# Substitutions in a nanobody designed against a Fusobacterium DUF386 protein

Target, a DUF386 domain-containing protein from Fusobacterium: MIVGKLKDIGLYKGLSKNLDKAIDSILKEEYKKGNVGKNEIDGEKVFFNVQEIEATKDVEEALFETHKKYIDIQIVIDGVENYGVLLSDEGLEVAEPFNYENDFGLFKKSPETIFTLCPEDFIIFFTDEPHMPCLKVNEKKSIKKVVYKIEK

Starting nanobody (VHH): QVQLQESGGGLVQAGGSLRLSCAASGGTFRIYAMGWFRQAPGKEREFVAASGWYSGAIYYADSVRGRFTISRDNAKNTVYLEMNSLKPEDTAVYYCAASNYYLEVMQEEEDFDFWGQGTQVTVSS

The predicted pose of the binder on its target:
């Protein structure tokens, strides 16, 4: 898991070819010009999803999610978003079994740490790292966000 | 076994409005998303709009964005499609769809597990 400022994301180039493509796209601000839904950079290897979220959630409504195929780079375009994170993946109560077609598993757990992301921030979740997105900051609000998906 | 029941279709003049609804019933399945697809005569079924009930994400096809509004009532497992500024090109059978698993983007037919029987919308010029 890496948290930082978007202007500094170039410091994390050199980890993989696919991650470098996503970082280059972010530095060119391509995520600001994308259509709602899927936007391809390199087919299924690197793409980003633009999401319009009607309302952020209370922690009690939310689940942790994990991925096994794709690394996530999470960016808020408009609004503010809290993320629940866990340092350990042990003792997670399965809410939905992992689906390899959709690269998605859901788990019930209280977050250990919460990060607040603003439009100048990013967070990278590597594969198998649990994260709880779309949490409200003070009150439920609409947000616009981008998730880069990077095949590891 | 989830069942989807569409209602609210009909005949409307161009520039008019119509509201579709779709209620999900049966089973104890968790619904992660509901949406609308449409099929015009002689065409493939196409995406219209979707609402992610878990994610809160909202999606629209470019052809309906700004004219159609999807909304939901989670307590009733019901999705609505408010259709405004209707055009003859909007004439189609409209299908409700639902998914019982999570996807980050819900815009393709294969993203949905359950389908309604459809309701006809006819927009006259």
């Amino acid at each position: 898991m890496i948290v930082g400022k978007l202007k500094d994301i170039g410091l994390y180039k050199g980890l993989s070819k696919n991650l470098d493509k996503a970082i280059d796209s972010i530095l060119k601000e391509e995520y600001k010009k994308g259509n709602v839904g899927k936007n391809e950079i390199d087919g299924e290897k690197v793409f980003f999803n633009v999401q319009e979220i009607e309302a952020t959630k209370d922690v009690e409504e939310a689940l942790f999610e994990t991925h096994k195929k794709y690394i996530d780079i999470q960016i808020v375009i408009d609004g503010v978003e809290n993320y629940g994170v866990l340092l350990s993946d042990e003792g997670l109560e399965v809410a939905e079994p992992f689906n390899y077609e959709n690269d998605f598993g859901l788990f019930k757990k209280s977050p250990e740490t919460i990060f607040t992301l603003c439009p100048e921030d990013f967070i990278i979740f590597f594969t198998d790292e649990p994260h709880m997105p779309c949490l409200k900051v003070n009150e439920k609000k609409s947000i616009k966000k981008v998730v880069y998906k990077i095949e590891k | 076994q989830v069942q989807l029941q569409e209602s609210g279709g009909g005949l409307v003049q161009a520039g008019g409005s119509l509201r579709l609804s779709c209620a999900a019933s049966g089973g104890t399945f968790r619904i992660y998303a509901m949406g609308w697809f449409r099929q015009a005569p002689g065409k493939e079924r196409e995406f219209v709009a979707a609402s992610g009930w878990y994610s809160g994400a909202i999606y629209y096809a470019d052809s309906v964005r700004g004219r159609f509004t999807i909304s939901r009532d989670n307590a009733k497992n019901t999705v609505y499609l408010e259709m405004n500024s209707l055009k003859p090109e909007d004439t189609a059978v409209y299908y409700c769809a639902a998914s019982n698993y999570y996807l980050e983007v819900m815009q393709e037919e294969e993203d949905f597990d359950f389908w309604g029987q459809g309701t006809q919308v006819t927009v006259s010029s």

The site covered target strands bearing N49, Q51, E52, E96, L106 and K149, with loops contributing V36, L63, N102 and F104. The binder's CDR1 lay by target E96, CDR2 paired its backbone with target E52 and E54, and CDR3 reached target N49 and K149. Numbering is sequential along each chain and follows no antibody scheme.

All structures and effects on binding were computed, and none was tested experimentally.

## Round 1: V105A

With V105A in CDR3, predicted binding was weaker than for the starting design, which remained the reference. The valine had rested against target G37 and N49, whereas alanine made no consistent contact. Glycine leaves room for a neighbor to approach the backbone, and a lone methyl group was probably too short to fill it.

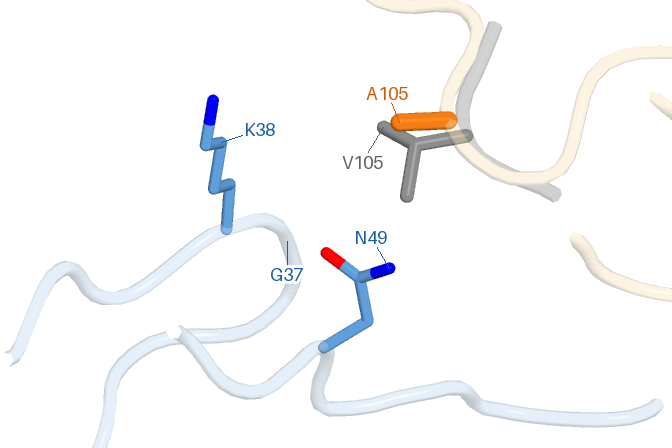
V105A beside target G37, K38 and N49, with the old side chain gray, the new one orange and target residues blue. Only one of the repeated predictions is pictured each time, with dashes for its possible hydrogen bonds; a bond that most other predictions lack is treated as absent in the text.

## Round 2: Y32L/I58D/Y101K

Y32L/I58D/Y101K scored far below the reference. Binder Y32 had hydrogen-bonded to target E96 and leaned on target L106, binder I58 had paired its backbone with target E52, and binder Y101 had met target N102. The variant could not be placed reliably, leaving it unclear whether the lost rings or the added charges mattered more.

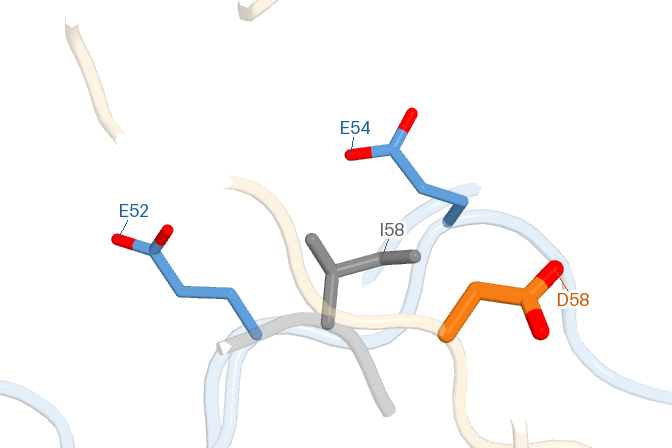
I58D with target E52 and E54.

## Round 3: Y59V

Y59V made the nanobody less likely to bind, by the model. The CDR2 tyrosine had lain against target V36, and the valine variant's position was uncertain. Valine is hydrophobic too, so the loss suggested a need for the ring's reach or broad face.

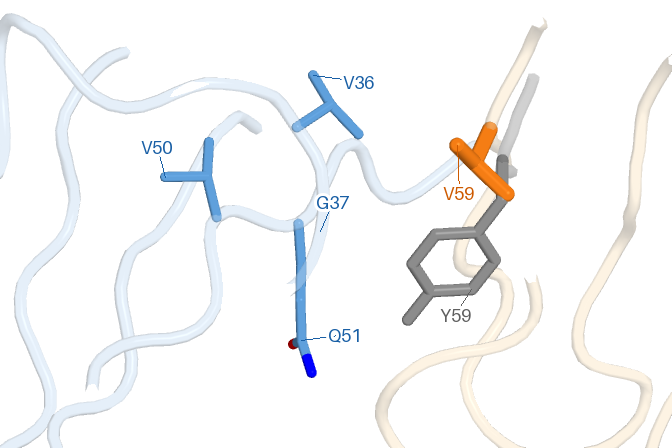
Y59V near target V36, G37, V50 and Q51.

## Round 4: R30S/Y32F/E104G

R30S/Y32F/E104G was predicted to be severely damaging. Binder E104 had formed a salt bridge with target K149, a hydrogen bond to target N49 and a backbone hydrogen bond to target Q51. Glycine removed its carboxylate and may have loosened CDR3. Binder R30 had only grazed target L63, while Y32F deleted the hydroxyl that bonded to target E96. E104G was a plausible cause, but it was not isolated, and no dependable complex emerged.

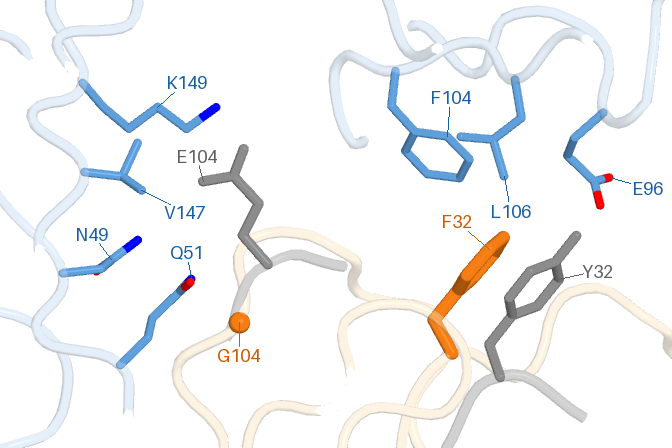
E104G and Y32F among target N49, Q51, E96, L106 and K149.

## Round 5: I58D

On its own, I58D gave much weaker predicted binding. The isoleucine's hydrogen bond to target E52 ran between backbones, so aspartate could in principle have kept it, yet the variant found no convincing placement. An acid near target E52 and E54 may have been repelled, and losing a β-branched residue may have destabilized the strand-like pairing. This substitution could have been enough to explain round 2.

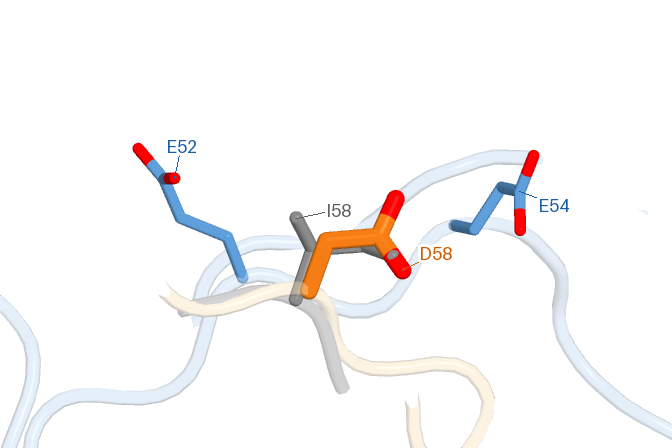
I58D laid onto the earlier design's pose, next to target E52 and E54.

## Round 6: Y32T/Y54S/I58K

By the model, Y32T/Y54S/I58K was far less likely to bind. Small polar residues replaced the rings that had met target E96 and L106 (binder Y32) and target L63 (binder Y54), and the new contacts could not be established. Both charges had now fared badly at binder position 58, which fitted a need for isoleucine's shape, although the missing tyrosines obscured the lysine's own effect.

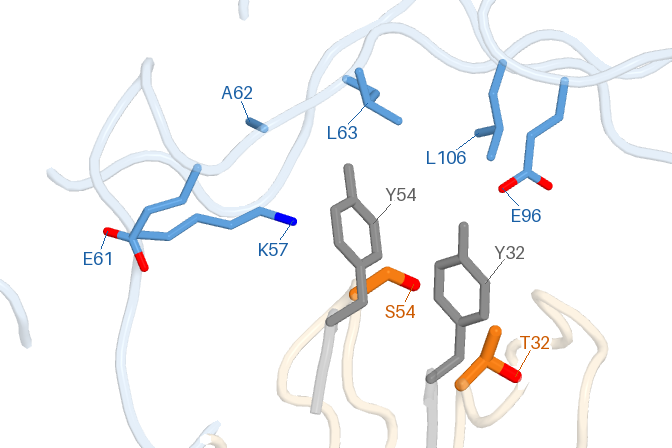
Y54S and Y32T with target K57, L63, E96 and L106.

## Round 7: Y54T

Y54T alone was predicted to be very harmful. The CDR2 tyrosine had pressed against target L63 and hydrogen-bonded to its backbone, while its own backbone bonded to target K57. The variant's orientation was unresolved. Threonine retains a hydroxyl, but probably held it too close to the main chain and offered too little surface to replace the ring.

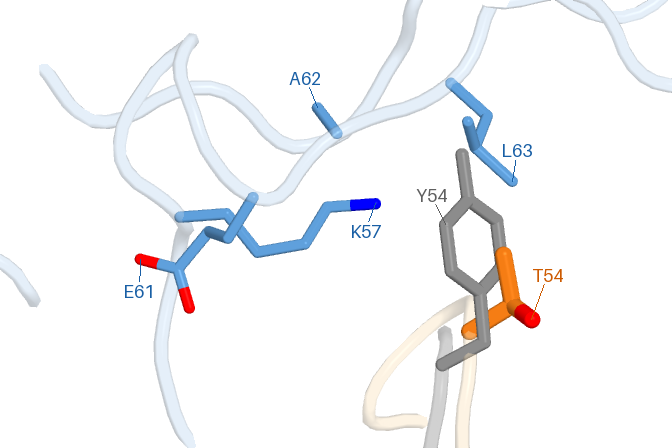
Y54T beside target K57, E61, A62 and L63.

## Round 8: Y32N/Y102G/Q107F

Predicted binding fell sharply with Y32N/Y102G/Q107F. Binder Y102 had sat against target F104, and binder Y32 against target E96 and L106, while binder Q107 had only skimmed target V36, G37 and K38. No trustworthy arrangement was found. A new ring at the periphery apparently did not offset the removal of two engaged ones.

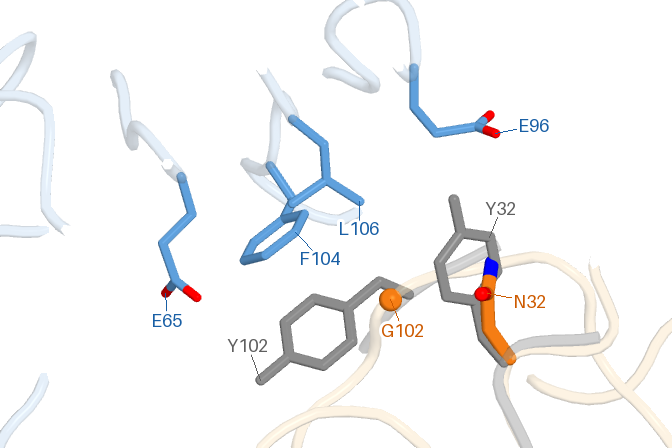
Y102G and Y32N laid onto the earlier design's pose, with target E65, E96, F104 and L106.

## Round 9: L103R

L103R was predicted to be advantageous, and the variant became the reference. The CDR3 leucine had rested on target N102, which arginine only brushed, so the contacts did not explain the gain. A positive, well-solvated side chain may have better suited a target loop that also carries E101.

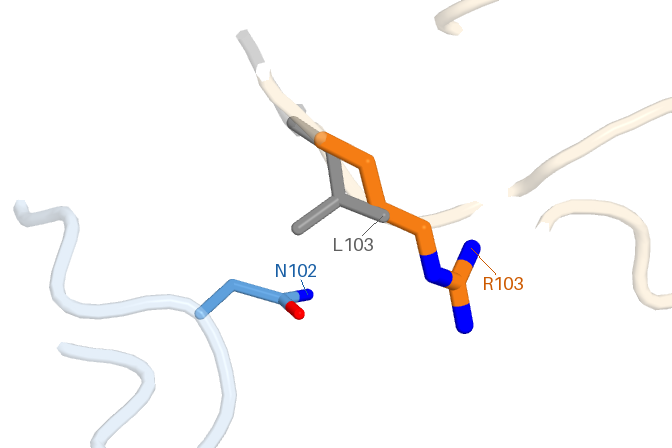
L103R next to target N102.

## Round 10: Y32F/R103S/E104D

Y32F/R103S/E104D scored below the L103R reference. Binder F32 stayed against target E96 and L106 without the hydrogen bond, and binder S103 made only glancing contact with target N102 and F104. Binder D104 kept the salt bridge to target K149 and the backbone bond to target Q51, but lost the hydrogen bond to target N49 and the packing with target F104 and K149.

Elsewhere, binder R72 gained a salt bridge to target E54, and binder Y101 settled against target N102. The shorter acid and the loss of arginine were both plausible causes of the decline.

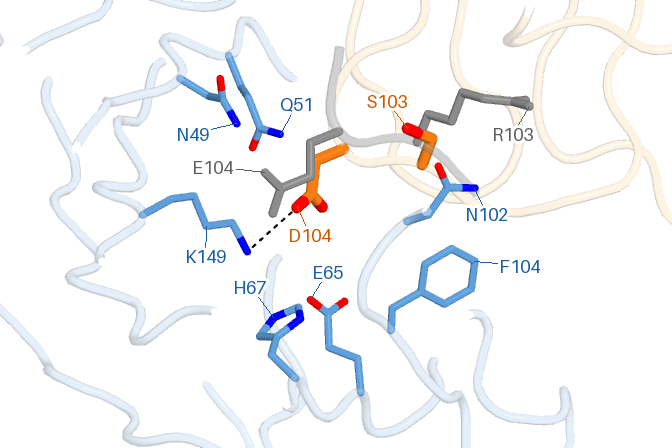
E104D and R103S among target N49, Q51, N102, F104 and K149.

## Round 11: Y54N/S55A/R103Q

Y54N/S55A/R103Q left predicted binding far weaker, with no reliable geometry to inspect. Binder S55 had lain at the fringe of target I53, K57 and C134, and binder R103 at the fringe of target N102. Given round 7, losing the binder's Y54 ring was the likeliest cause, though removing the positive charge may have contributed.

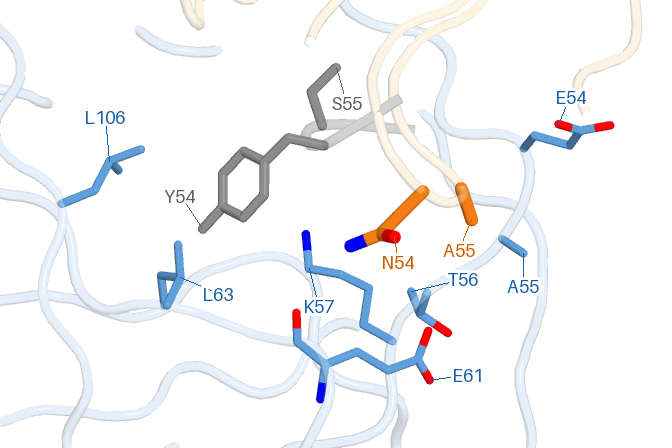
Y54N and S55A laid onto the earlier design's pose, near target E54, K57, E61 and L63.

## Round 12: Y32F/Y101F/D113N

Y32F/Y101F/D113N was more likely to bind, by the model, and was carried forward with L103R as the reference. Binder F32 gave up the hydrogen bond to target E96 but lay against target F104 as well as E96 and L106. Binder F101, like the tyrosine before it, only grazed target N99 and N102, and neither residue at binder position 113 made lasting contact.

Binder R30 now lay along target E96 and formed a salt bridge with it, perhaps compensating for the lost hydroxyl. Binder Y54 gained a hydrogen bond to target E65, while binder E104 lost its packing with target F104. Removing an acid may also have helped near this acidic site, but no single substitution could be credited.

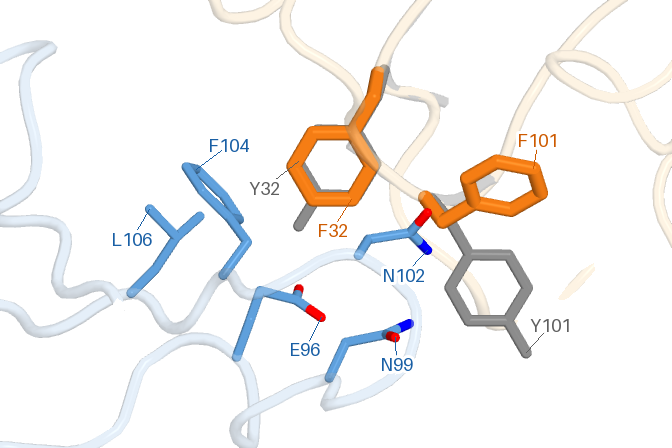
Y32F and Y101F with target E96, N99, N102, F104 and L106.

## Round 13: E110S

E110S was predicted to be harmless, scoring about level with the reference, and was not carried forward. Neither glutamate nor serine at this CDR3 position engaged the target consistently. Removing negative charge from the binder was evidently not enough in itself to help.

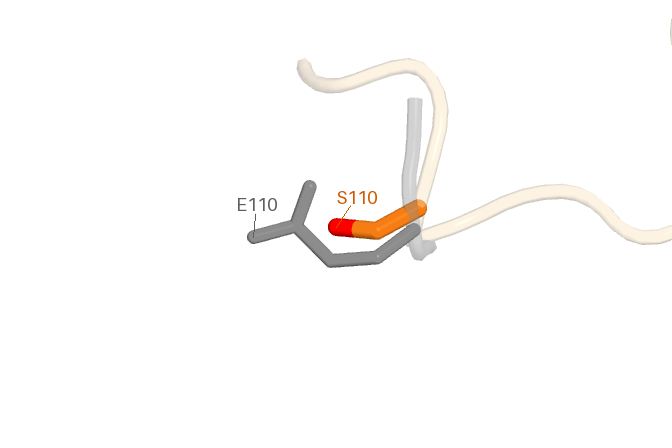
E110S, with no target residue close enough to be drawn.

## Round 14: Y102N/E104D/E109R

For Y102N/E104D/E109R, predicted binding was weaker. Binder N102 still met target F104, though an amide offers less nonpolar surface than a ring, and binder position 109 had no stable contact before or after. Binder D104 kept its bonds to target Q51 and K149 but again lost the hydrogen bond to target N49 and the packing along target K149. It also no longer sat close to the like charges of target E65 and D72, but any relief seemed to be outweighed.

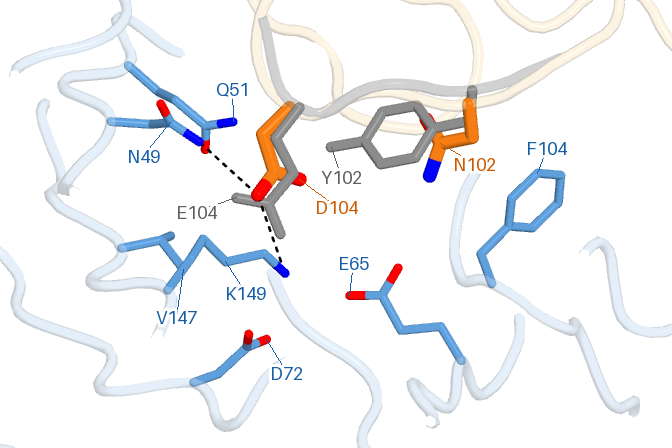
E104D and Y102N among target N49, Q51, E65, D72, F104 and K149.

## Round 15: G52N/Y102N/E104D

G52N/Y102N/E104D was predicted to be damaging. Binder position 52 made no persistent contact as either residue. Binder N102 stayed against target F104, and binder D104 kept and lost the same interactions as in round 14. The repeated decline pointed to the shared Y102N/E104D pair, without separating the two.

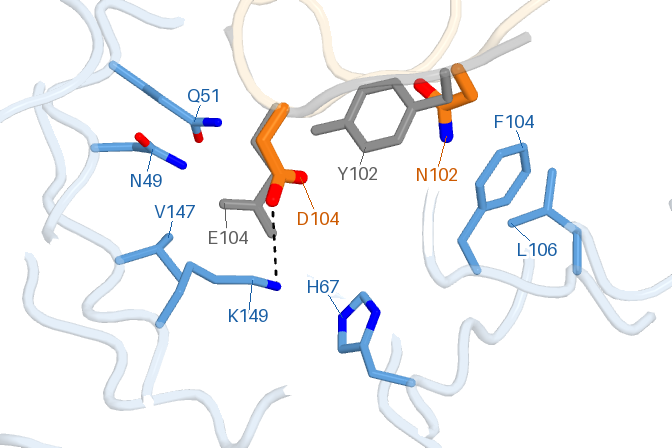
E104D and Y102N near target N49, Q51, H67, F104 and K149.

## Round 16: F32I

F32I scored far below the reference. Phenylalanine had spanned target E96, F104 and L106, whereas isoleucine held none of these contacts. This patch appeared to need the length and flat face of an aromatic ring, which hydrophobicity alone could not replace.

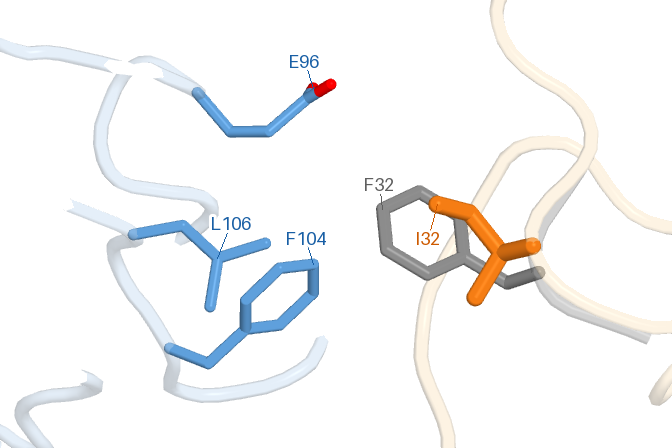
F32I beside target E96, F104 and L106.

## The best design

The best design came from round 12 and carried Y32F/Y101F/L103R/D113N relative to the start.

Its sequence: QVQLQESGGGLVQAGGSLRLSCAASGGTFRIFAMGWFRQAPGKEREFVAASGWYSGAIYYADSVRGRFTISRDNAKNTVYLEMNSLKPEDTAVYYCAASNFYREVMQEEEDFNFWGQGTQVTVSS

Its predicted binding was far stronger than the starting design's, and its interface was modeled with moderate confidence. In this complex, binder R103 formed a salt bridge with target E101 and a hydrogen bond to target N102, a possible reason for its benefit that had not been visible in round 9.

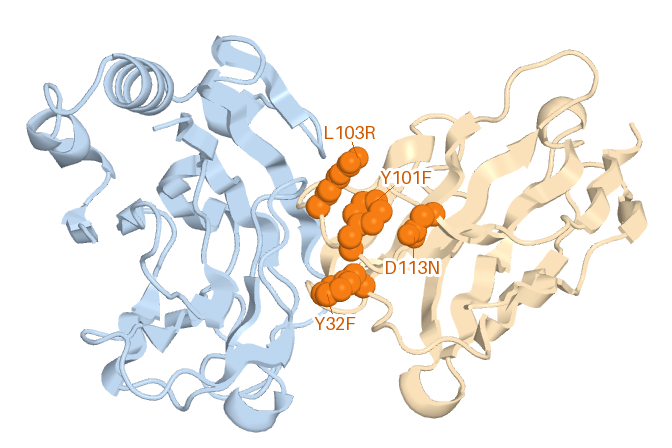
The whole final complex, with the target pale blue, the binder pale orange and the side chains that differ from the start as orange spheres.

## What this target wants from a binder

The predictions favored aromatic rings at binder position 32, against target E96, F104 and L106, at position 54, near target E65 and L106, and at position 59, against target V36. They also favored isoleucine at binder position 58, where CDR2 paired with the target's backbone, and valine at 105, over target G37 and N49. Single substitutions supported each of these.

Among charged residues, the model preferred arginine to leucine at binder position 103, near target E101. Glutamate at binder position 104 seemed to have the length to engage both target K149 and N49, and tyrosine at 102 seemed to suit target F104, though both were changed only in combinations. Binder R30 and R65 added modeled salt bridges to target E96 and E52, respectively.

The predictions argued against trading the binder's contact rings for smaller side chains, even hydrophobic ones, against an acid at position 58, and against shortening residue 105 or, probably, 104.